User: How can a nanobody grip a surface of acidic side chains, exposed backbone and a few greasy residues, when water competes for every polar group? The target is an SH2 domain-containing protein from Alphaproteobacteria.

Target: MCTVDSALQDDCISLVQRRDAEGAYLIRIGTLQTVVTISLRRTWGSRTAFRQSHAIKTPRQPCPNWSCAPEAETPGDALRKAIIGLTMHYRKAVGEGHSPAEEWLVPGN

Starting nanobody: QVQLQESGGGLVQAGGSLRLSCAASGSISSKASTTWYRQAPGKQREWVATMKSSGKIDYASSVEGRFTLSRDNAKNTVYLQMNSLKPEDTAVYYCNLYDLGDDYWGQGTQVTVSS

Reply: It has to replace that water with well-placed partners. All structures and binding changes here are computed, not measured. Numbering is sequential along each chain, not an antibody scheme, and mutations are always in the binder.

The binder's CDR2 lies along the target from Leu8 to Leu15. Its framework Trp47 rests against target Leu15 through Arg18, and its CDR3 approaches target Thr3 and Asp5. This design is the current lead.

User: Does binding go down with Lys56→Asn + Asp58→Ile?

Reply: Yes, predicted binding falls sharply. In CDR2, Lys56 hydrogen-bonds to target Ser14 and the backbone of Asp11 and Ile13, while Asp58 bonds to the Leu15 backbone. The variant has no reliable pose, perhaps because asparagine is too short and isoleucine's side chain cannot hydrogen-bond.

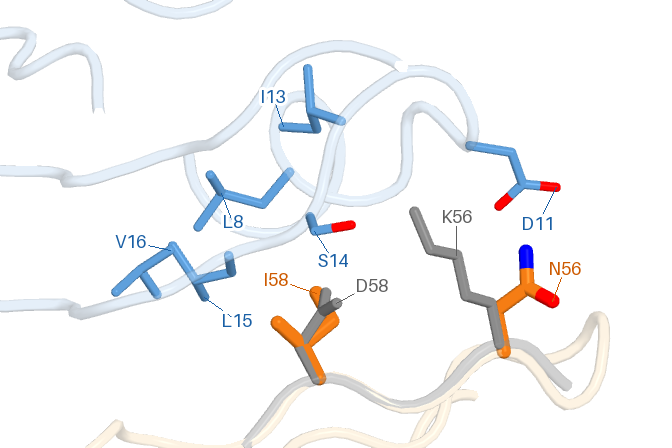
Lys56→Asn + Asp58→Ile overlaid on the earlier pose near target Asp11 and Ile13 to Val16, with old side chains gray, new ones orange and target residues blue. Only one of the repeated predictions is pictured each time, with dashes for its possible hydrogen bonds; only those that persist from model to model count as bonds in the text.

User: Does Lys56→Ile + Tyr59→Asp bind more tightly or more loosely than the current lead?

Reply: Far more loosely, by prediction, with no dependable pose. Isoleucine lacks the lysine's hydrogen-bonding amine. Tyr59, also in CDR2, only grazes target Leu15 and Val16, but aspartate there adds negative charge near an acidic site. Either could matter.

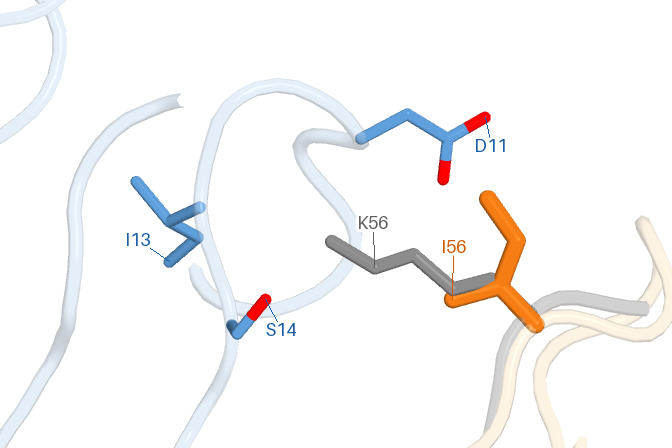
Lys56→Ile on the earlier pose, beside target Asp11, Ile13 and Ser14.

User: Should Lys56→Leu + Asp58→Thr go into affinity maturation?

Reply: No, it is expected to undermine binding badly. No clear pose emerges. Leucine offers the target's backbone no polar group, and threonine, though polar, may be a poor match for aspartate's reach and charge.

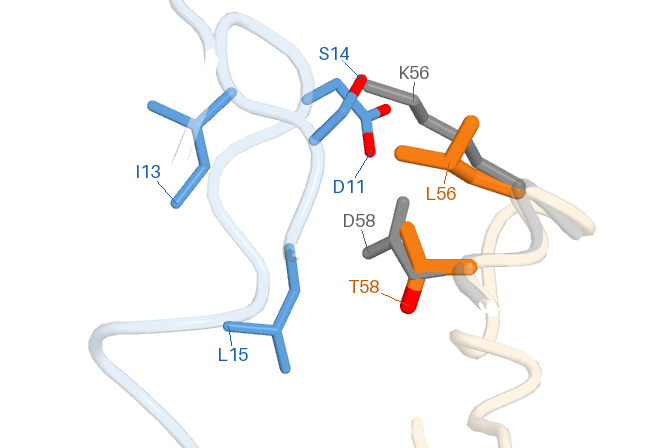
Lys56→Leu + Asp58→Thr on the earlier pose, near target Asp11 and Ile13 to Leu15.

User: What does Tyr59→His + Tyr98→Arg do to the strength of the complex?

Reply: It weakens the modelled complex. In CDR3, Tyr98 hydrogen-bonds to target Thr3 and leans on Thr3 and Asp5, whereas arginine merely brushes Asp5 despite its opposite charge. His59 stays peripheral. Binder Ser61 gains a backbone bond to target Val16, apparently too little to compensate.

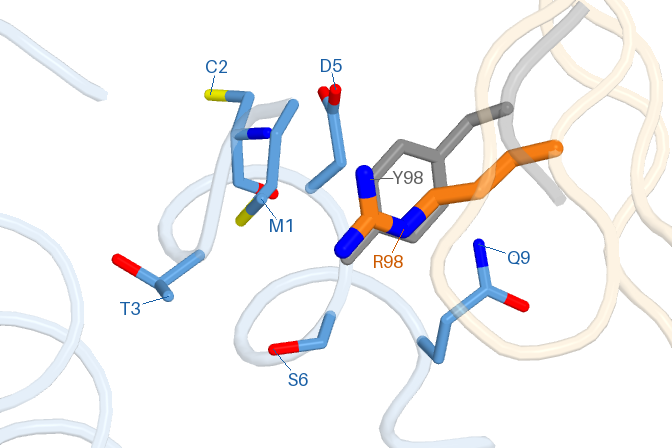
Tyr98→Arg near target Thr3, Asp5, Ser6 and Gln9.

User: Any binding penalty from Ser53→Asp + Asp58→Leu?

Reply: Yes, a large predicted one, and the pose becomes uncertain. Ser53 in CDR2 hydrogen-bonds to target Gln9. Aspartate there could be repelled by target Asp10 and Asp11, while Leu58 gives up the carboxylate facing the target's backbone.

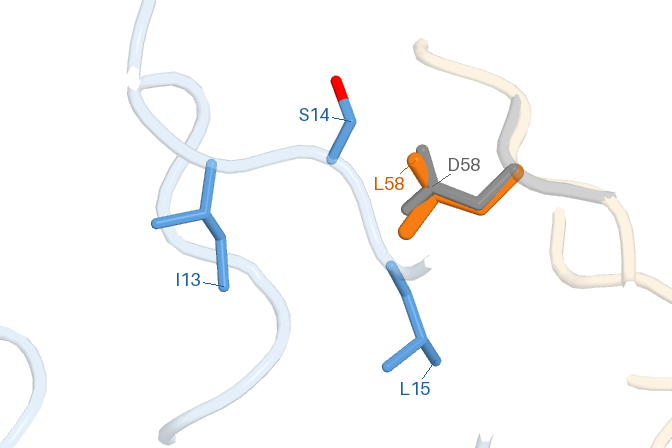
Asp58→Leu on the earlier pose, beside target Ile13 to Leu15.

User: Does binding drop after Ser53→Lys + Asp103→Ser?

Reply: No, predicted binding rises. Lys53 keeps the backbone hydrogen bond to target Gln9 and trades serine's other bond for packing against it. In CDR3, Ser103 makes no lasting contact but removes a negative charge close to target Asp5. Binder Lys52 loses its bond to target Leu8, and Tyr98 its packing on Thr3.

Both mutations make the binder more positive, which plausibly suits this site, though their shares cannot be separated. Both carry forward in the current lead.

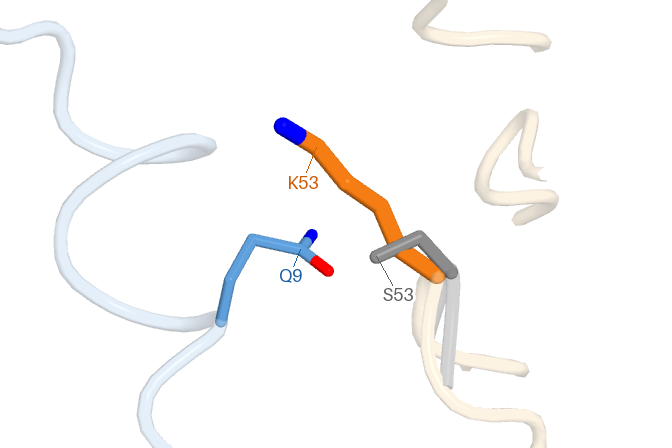
Ser53→Lys beside target Gln9.

User: Is Lys52→Asn + Tyr59→Lys tighter or looser?

Reply: Much looser in the prediction, with no trustworthy pose. Lys52 in CDR2 lies against target Gln9 and hydrogen-bonds to the backbone of Asp10 and Ile13. Asparagine probably cannot reach as far, and a lysine at 59 brings no rescue.

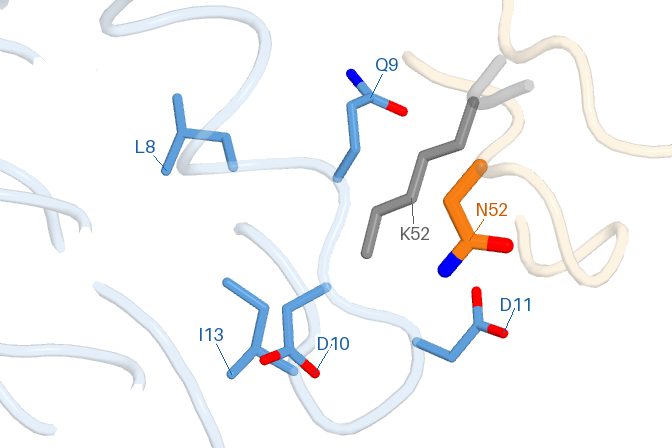
Lys52→Asn near target Leu8 to Asp11 and Ile13.

User: Is Lys53→Ser + Ser54→Asn worth taking into maturation?

Reply: No, computed binding suffers greatly. The restored Ser53 hardly reaches target Gln9, and Lys52 stops packing there. Ser54 in CDR2 hydrogen-bonds to target Asp11, but asparagine only skims it. Since serine at 53 bonds to Gln9 in the starting design, the larger residue at 54 may be displacing the loop.

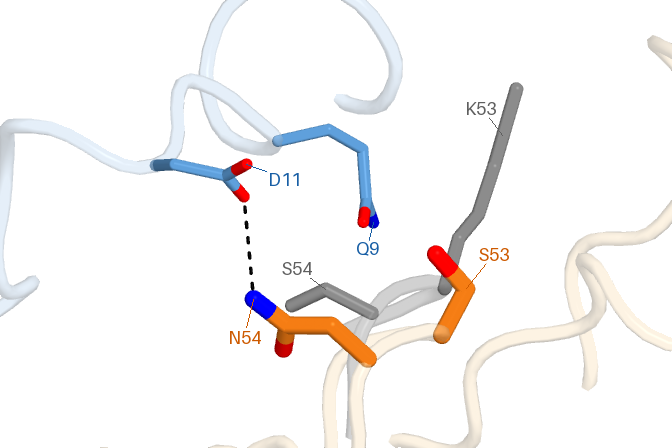
Lys53→Ser + Ser54→Asn with target Gln9 and Asp11.

User: How does Lys52→Arg + Asp58→Asn affect the complex?

Reply: It is predicted to weaken it greatly. The binder shifts to another pose, where Arg52 bonds to and packs against target Gln9 without the old backbone bonds. Asn58 leaves target Ser14 and Leu15 and grazes Ser6 and Arg80. Even these conservative swaps, together, seem to spoil the fit.

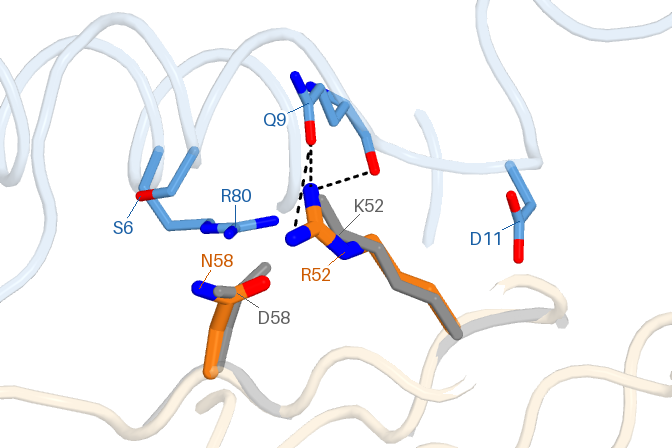
Lys52→Arg + Asp58→Asn, with the old binder laid onto the new pose, near target Ser6, Gln9, Asp11 and Arg80.

User: Is there a penalty for Asp58→Arg + Tyr59→Leu?

Reply: Yes, a heavy computed penalty, with no settled pose. Aspartate can accept a hydrogen bond from the target's backbone, whereas arginine's side chain is a bulky donor. Positive charge is apparently not welcome everywhere, although Leu59 may contribute.

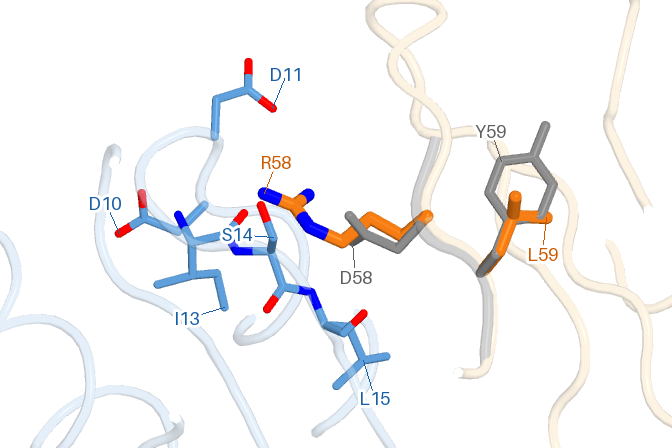
Asp58→Arg + Tyr59→Leu on the earlier pose, near target Asp10, Asp11 and Ile13 to Leu15.

User: Does Ser54→Arg + Asp58→Leu lower binding?

Reply: Yes, steeply in the model, which finds no convincing pose. Arginine could in principle pair with target Asp11, but it is much larger than the serine bonded there. Leu58 again removes the carboxylate, so arginine's own effect is unclear.

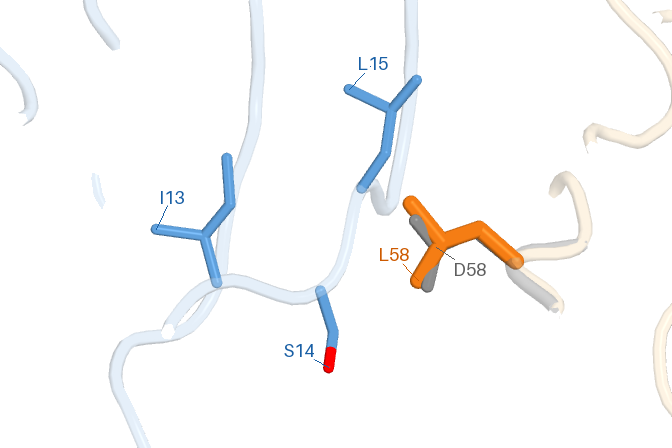
Asp58→Leu overlaid on the earlier pose by target Ile13, Ser14 and Leu15.

User: Does Asp58→Pro + Tyr98→Glu tighten or loosen the hold?

Reply: It is expected to loosen it greatly, and the pose is unresolved. Proline loses the carboxylate and constrains the binder's backbone. Glutamate would put negative charge where the Tyr98 ring now lies against target Asp5 and Ser6.

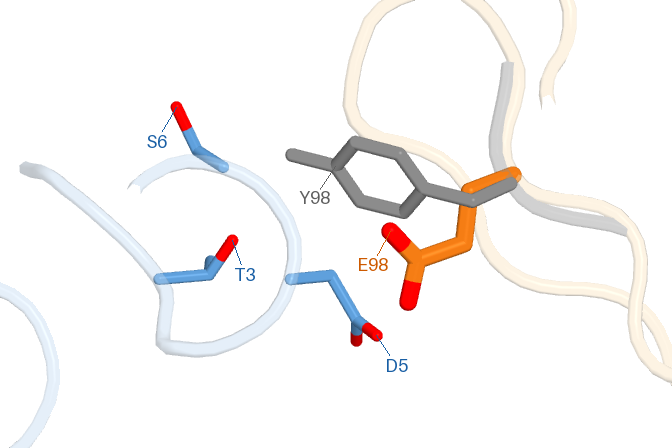
Tyr98→Glu on the earlier pose, near target Thr3, Asp5 and Ser6.

User: Does Ser33→Lys + Tyr59→Ala belong in a maturation round?

Reply: No, predicted binding is far poorer, without a credible pose. Ser33 in CDR1 hydrogen-bonds to target Gln9 in the current lead. Lysine may fit badly there, or alanine may remove support that the ring at 59 gives the binder.

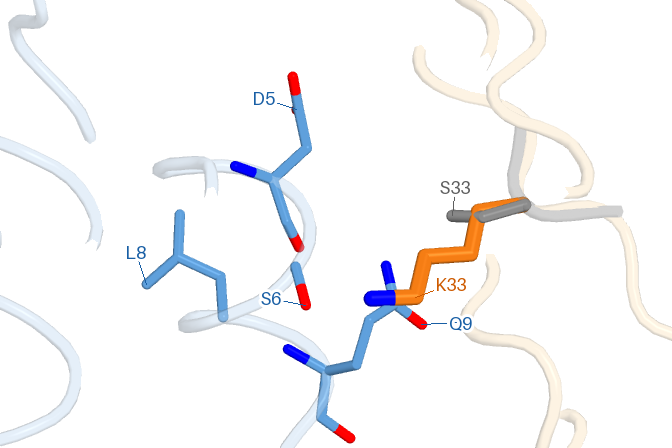
Ser33→Lys on the earlier pose, near target Asp5, Ser6, Leu8 and Gln9.

User: What happens to the complex with Lys52→Phe + Lys53→Ser?

Reply: It becomes much weaker in the model. The binder moves, leaving Phe52 against target Glu103 and Ser53 without a stable partner. A phenyl ring cannot reproduce lysine's bonds to the Asp10 and Ile13 backbone, which may explain the move.

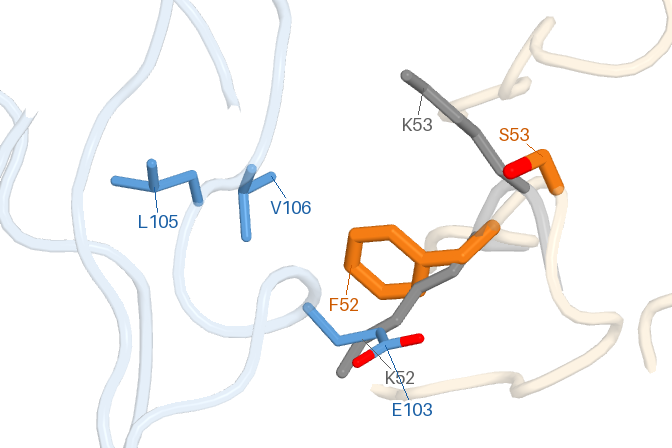
Lys52→Phe + Lys53→Ser, with the old binder laid onto the new pose, near target Glu103, Leu105 and Val106.

User: Does Lys53→Leu + Tyr59→Trp cost any binding?

Reply: No cost is predicted, and no bonus either. Leu53 keeps both the backbone bond and the packing with target Gln9, suggesting that lysine's charge is dispensable here. Trp59 grazes target Leu15 and Val16 as tyrosine does. The current lead stays.

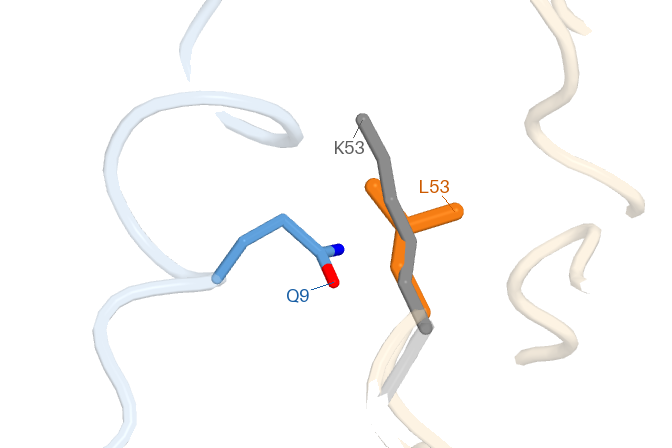
Lys53→Leu beside target Gln9.

User: Does binding fall with Lys52→Tyr + Tyr98→Phe?

Reply: Yes, computed binding falls a long way, leaving no firm pose. Tyrosine is probably a poor substitute for the flexible amine that meets the target's Asp10 and Ile13 backbone. Phe98 also lacks a hydroxyl for bonding to target Thr3.

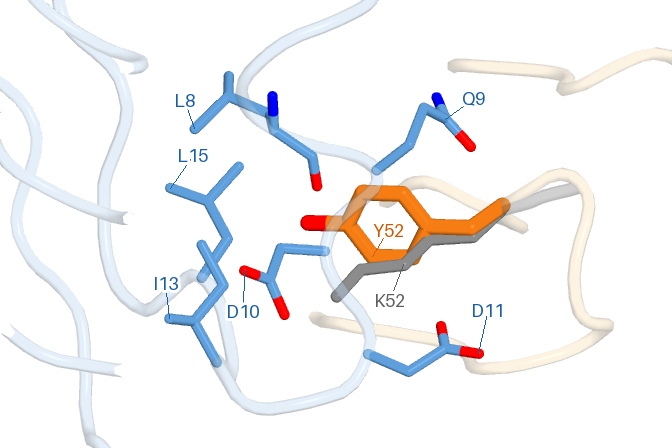
Lys52→Tyr on the earlier pose, near target Leu8 to Asp11, Ile13 and Leu15.

User: Is Ser33→Gln + Tyr98→Asn a tighter or looser binder?

Reply: Neither; it is predicted to bind about as well. Gln33 preserves the hydrogen bond to target Gln9. Asn98 loses the Thr3 bond and only brushes Asp5, so the tyrosine's contacts appear expendable, unless Gln33 compensates. That also means their loss may not explain the arginine variant's decline. The current lead stays.

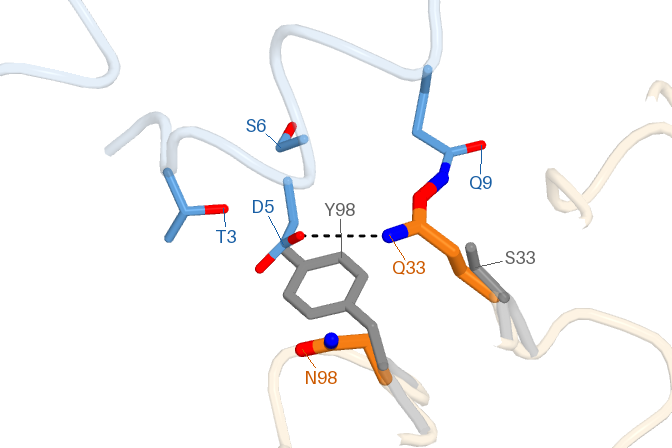
Ser33→Gln + Tyr98→Asn with target Thr3, Asp5, Ser6 and Gln9.

User: Should maturation include Ser54→Tyr + Asp58→Leu?

Reply: No, it is expected to hurt binding severely. No pose is reliable. A ring may crowd target Asp11 where serine fits, and leucine's side chain cannot bond to the target's Leu15 backbone.

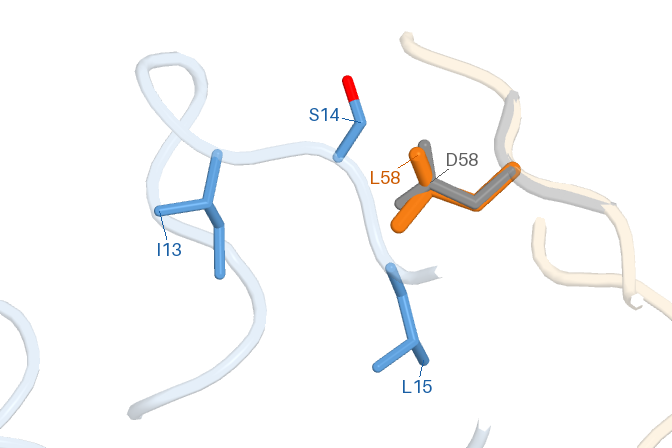
Asp58→Leu placed on the earlier pose alongside target Ile13 to Leu15.

User: What does Ile57→Pro + Leu100→Asp do to the strength of the complex?

Reply: It strengthens the predicted complex. Neither position 57 in CDR2 nor 100 in CDR3 touches the target steadily, before or after, yet binder Lys52 gains a salt bridge to target Asp11. Proline might stiffen CDR2, but the contacts do not reveal which mutation is responsible. Both carry forward.

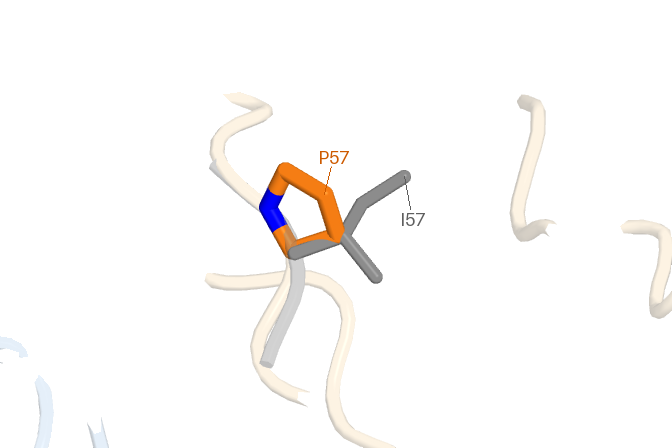
Ile57→Pro, with no target residue close enough to be drawn.

User: Which design is best overall?

Reply: The one with Ser53→Lys + Ile57→Pro + Leu100→Asp + Asp103→Ser. It is predicted to bind far better than the start, with moderate confidence in its interface.

Final nanobody: QVQLQESGGGLVQAGGSLRLSCAASGSISSKASTTWYRQAPGKQREWVATMKKSGKPDYASSVEGRFTLSRDNAKNTVYLQMNSLKPEDTAVYYCNLYDDGDSYWGQGTQVTVSS

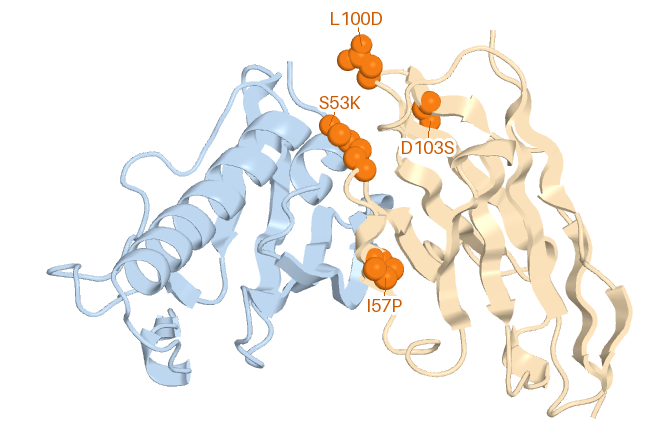
The whole final complex, target pale blue and binder pale orange, with side chains that differ from the start as orange spheres.

User: So what does this target want from a binder?

Reply: The predictions favor precise polar contacts from CDR2: lysine at 52 for the target's Asp10 and Ile13 backbone and Asp11 side chain, a small serine at 54 for Asp11, lysine at 56, which ends up packed against Asp11, and aspartate at 58 for the Leu15 backbone. Every variant altering one of these is predicted to bind far worse, though always with a second mutation present. Trp47 supplies packing along target Leu15 to Arg18, but is untested.

There is more freedom around target Gln9, with lysine or leucine at 53 and serine or glutamine at 33. Tryptophan at 59 and asparagine at 98 also appear tolerated in the pairs tried. The predictions favor keeping Pro57 and Asp100 together, and avoiding negative charge near target Asp5, bulk at 54, and greasy replacements for the side chains that bond to the target's backbone.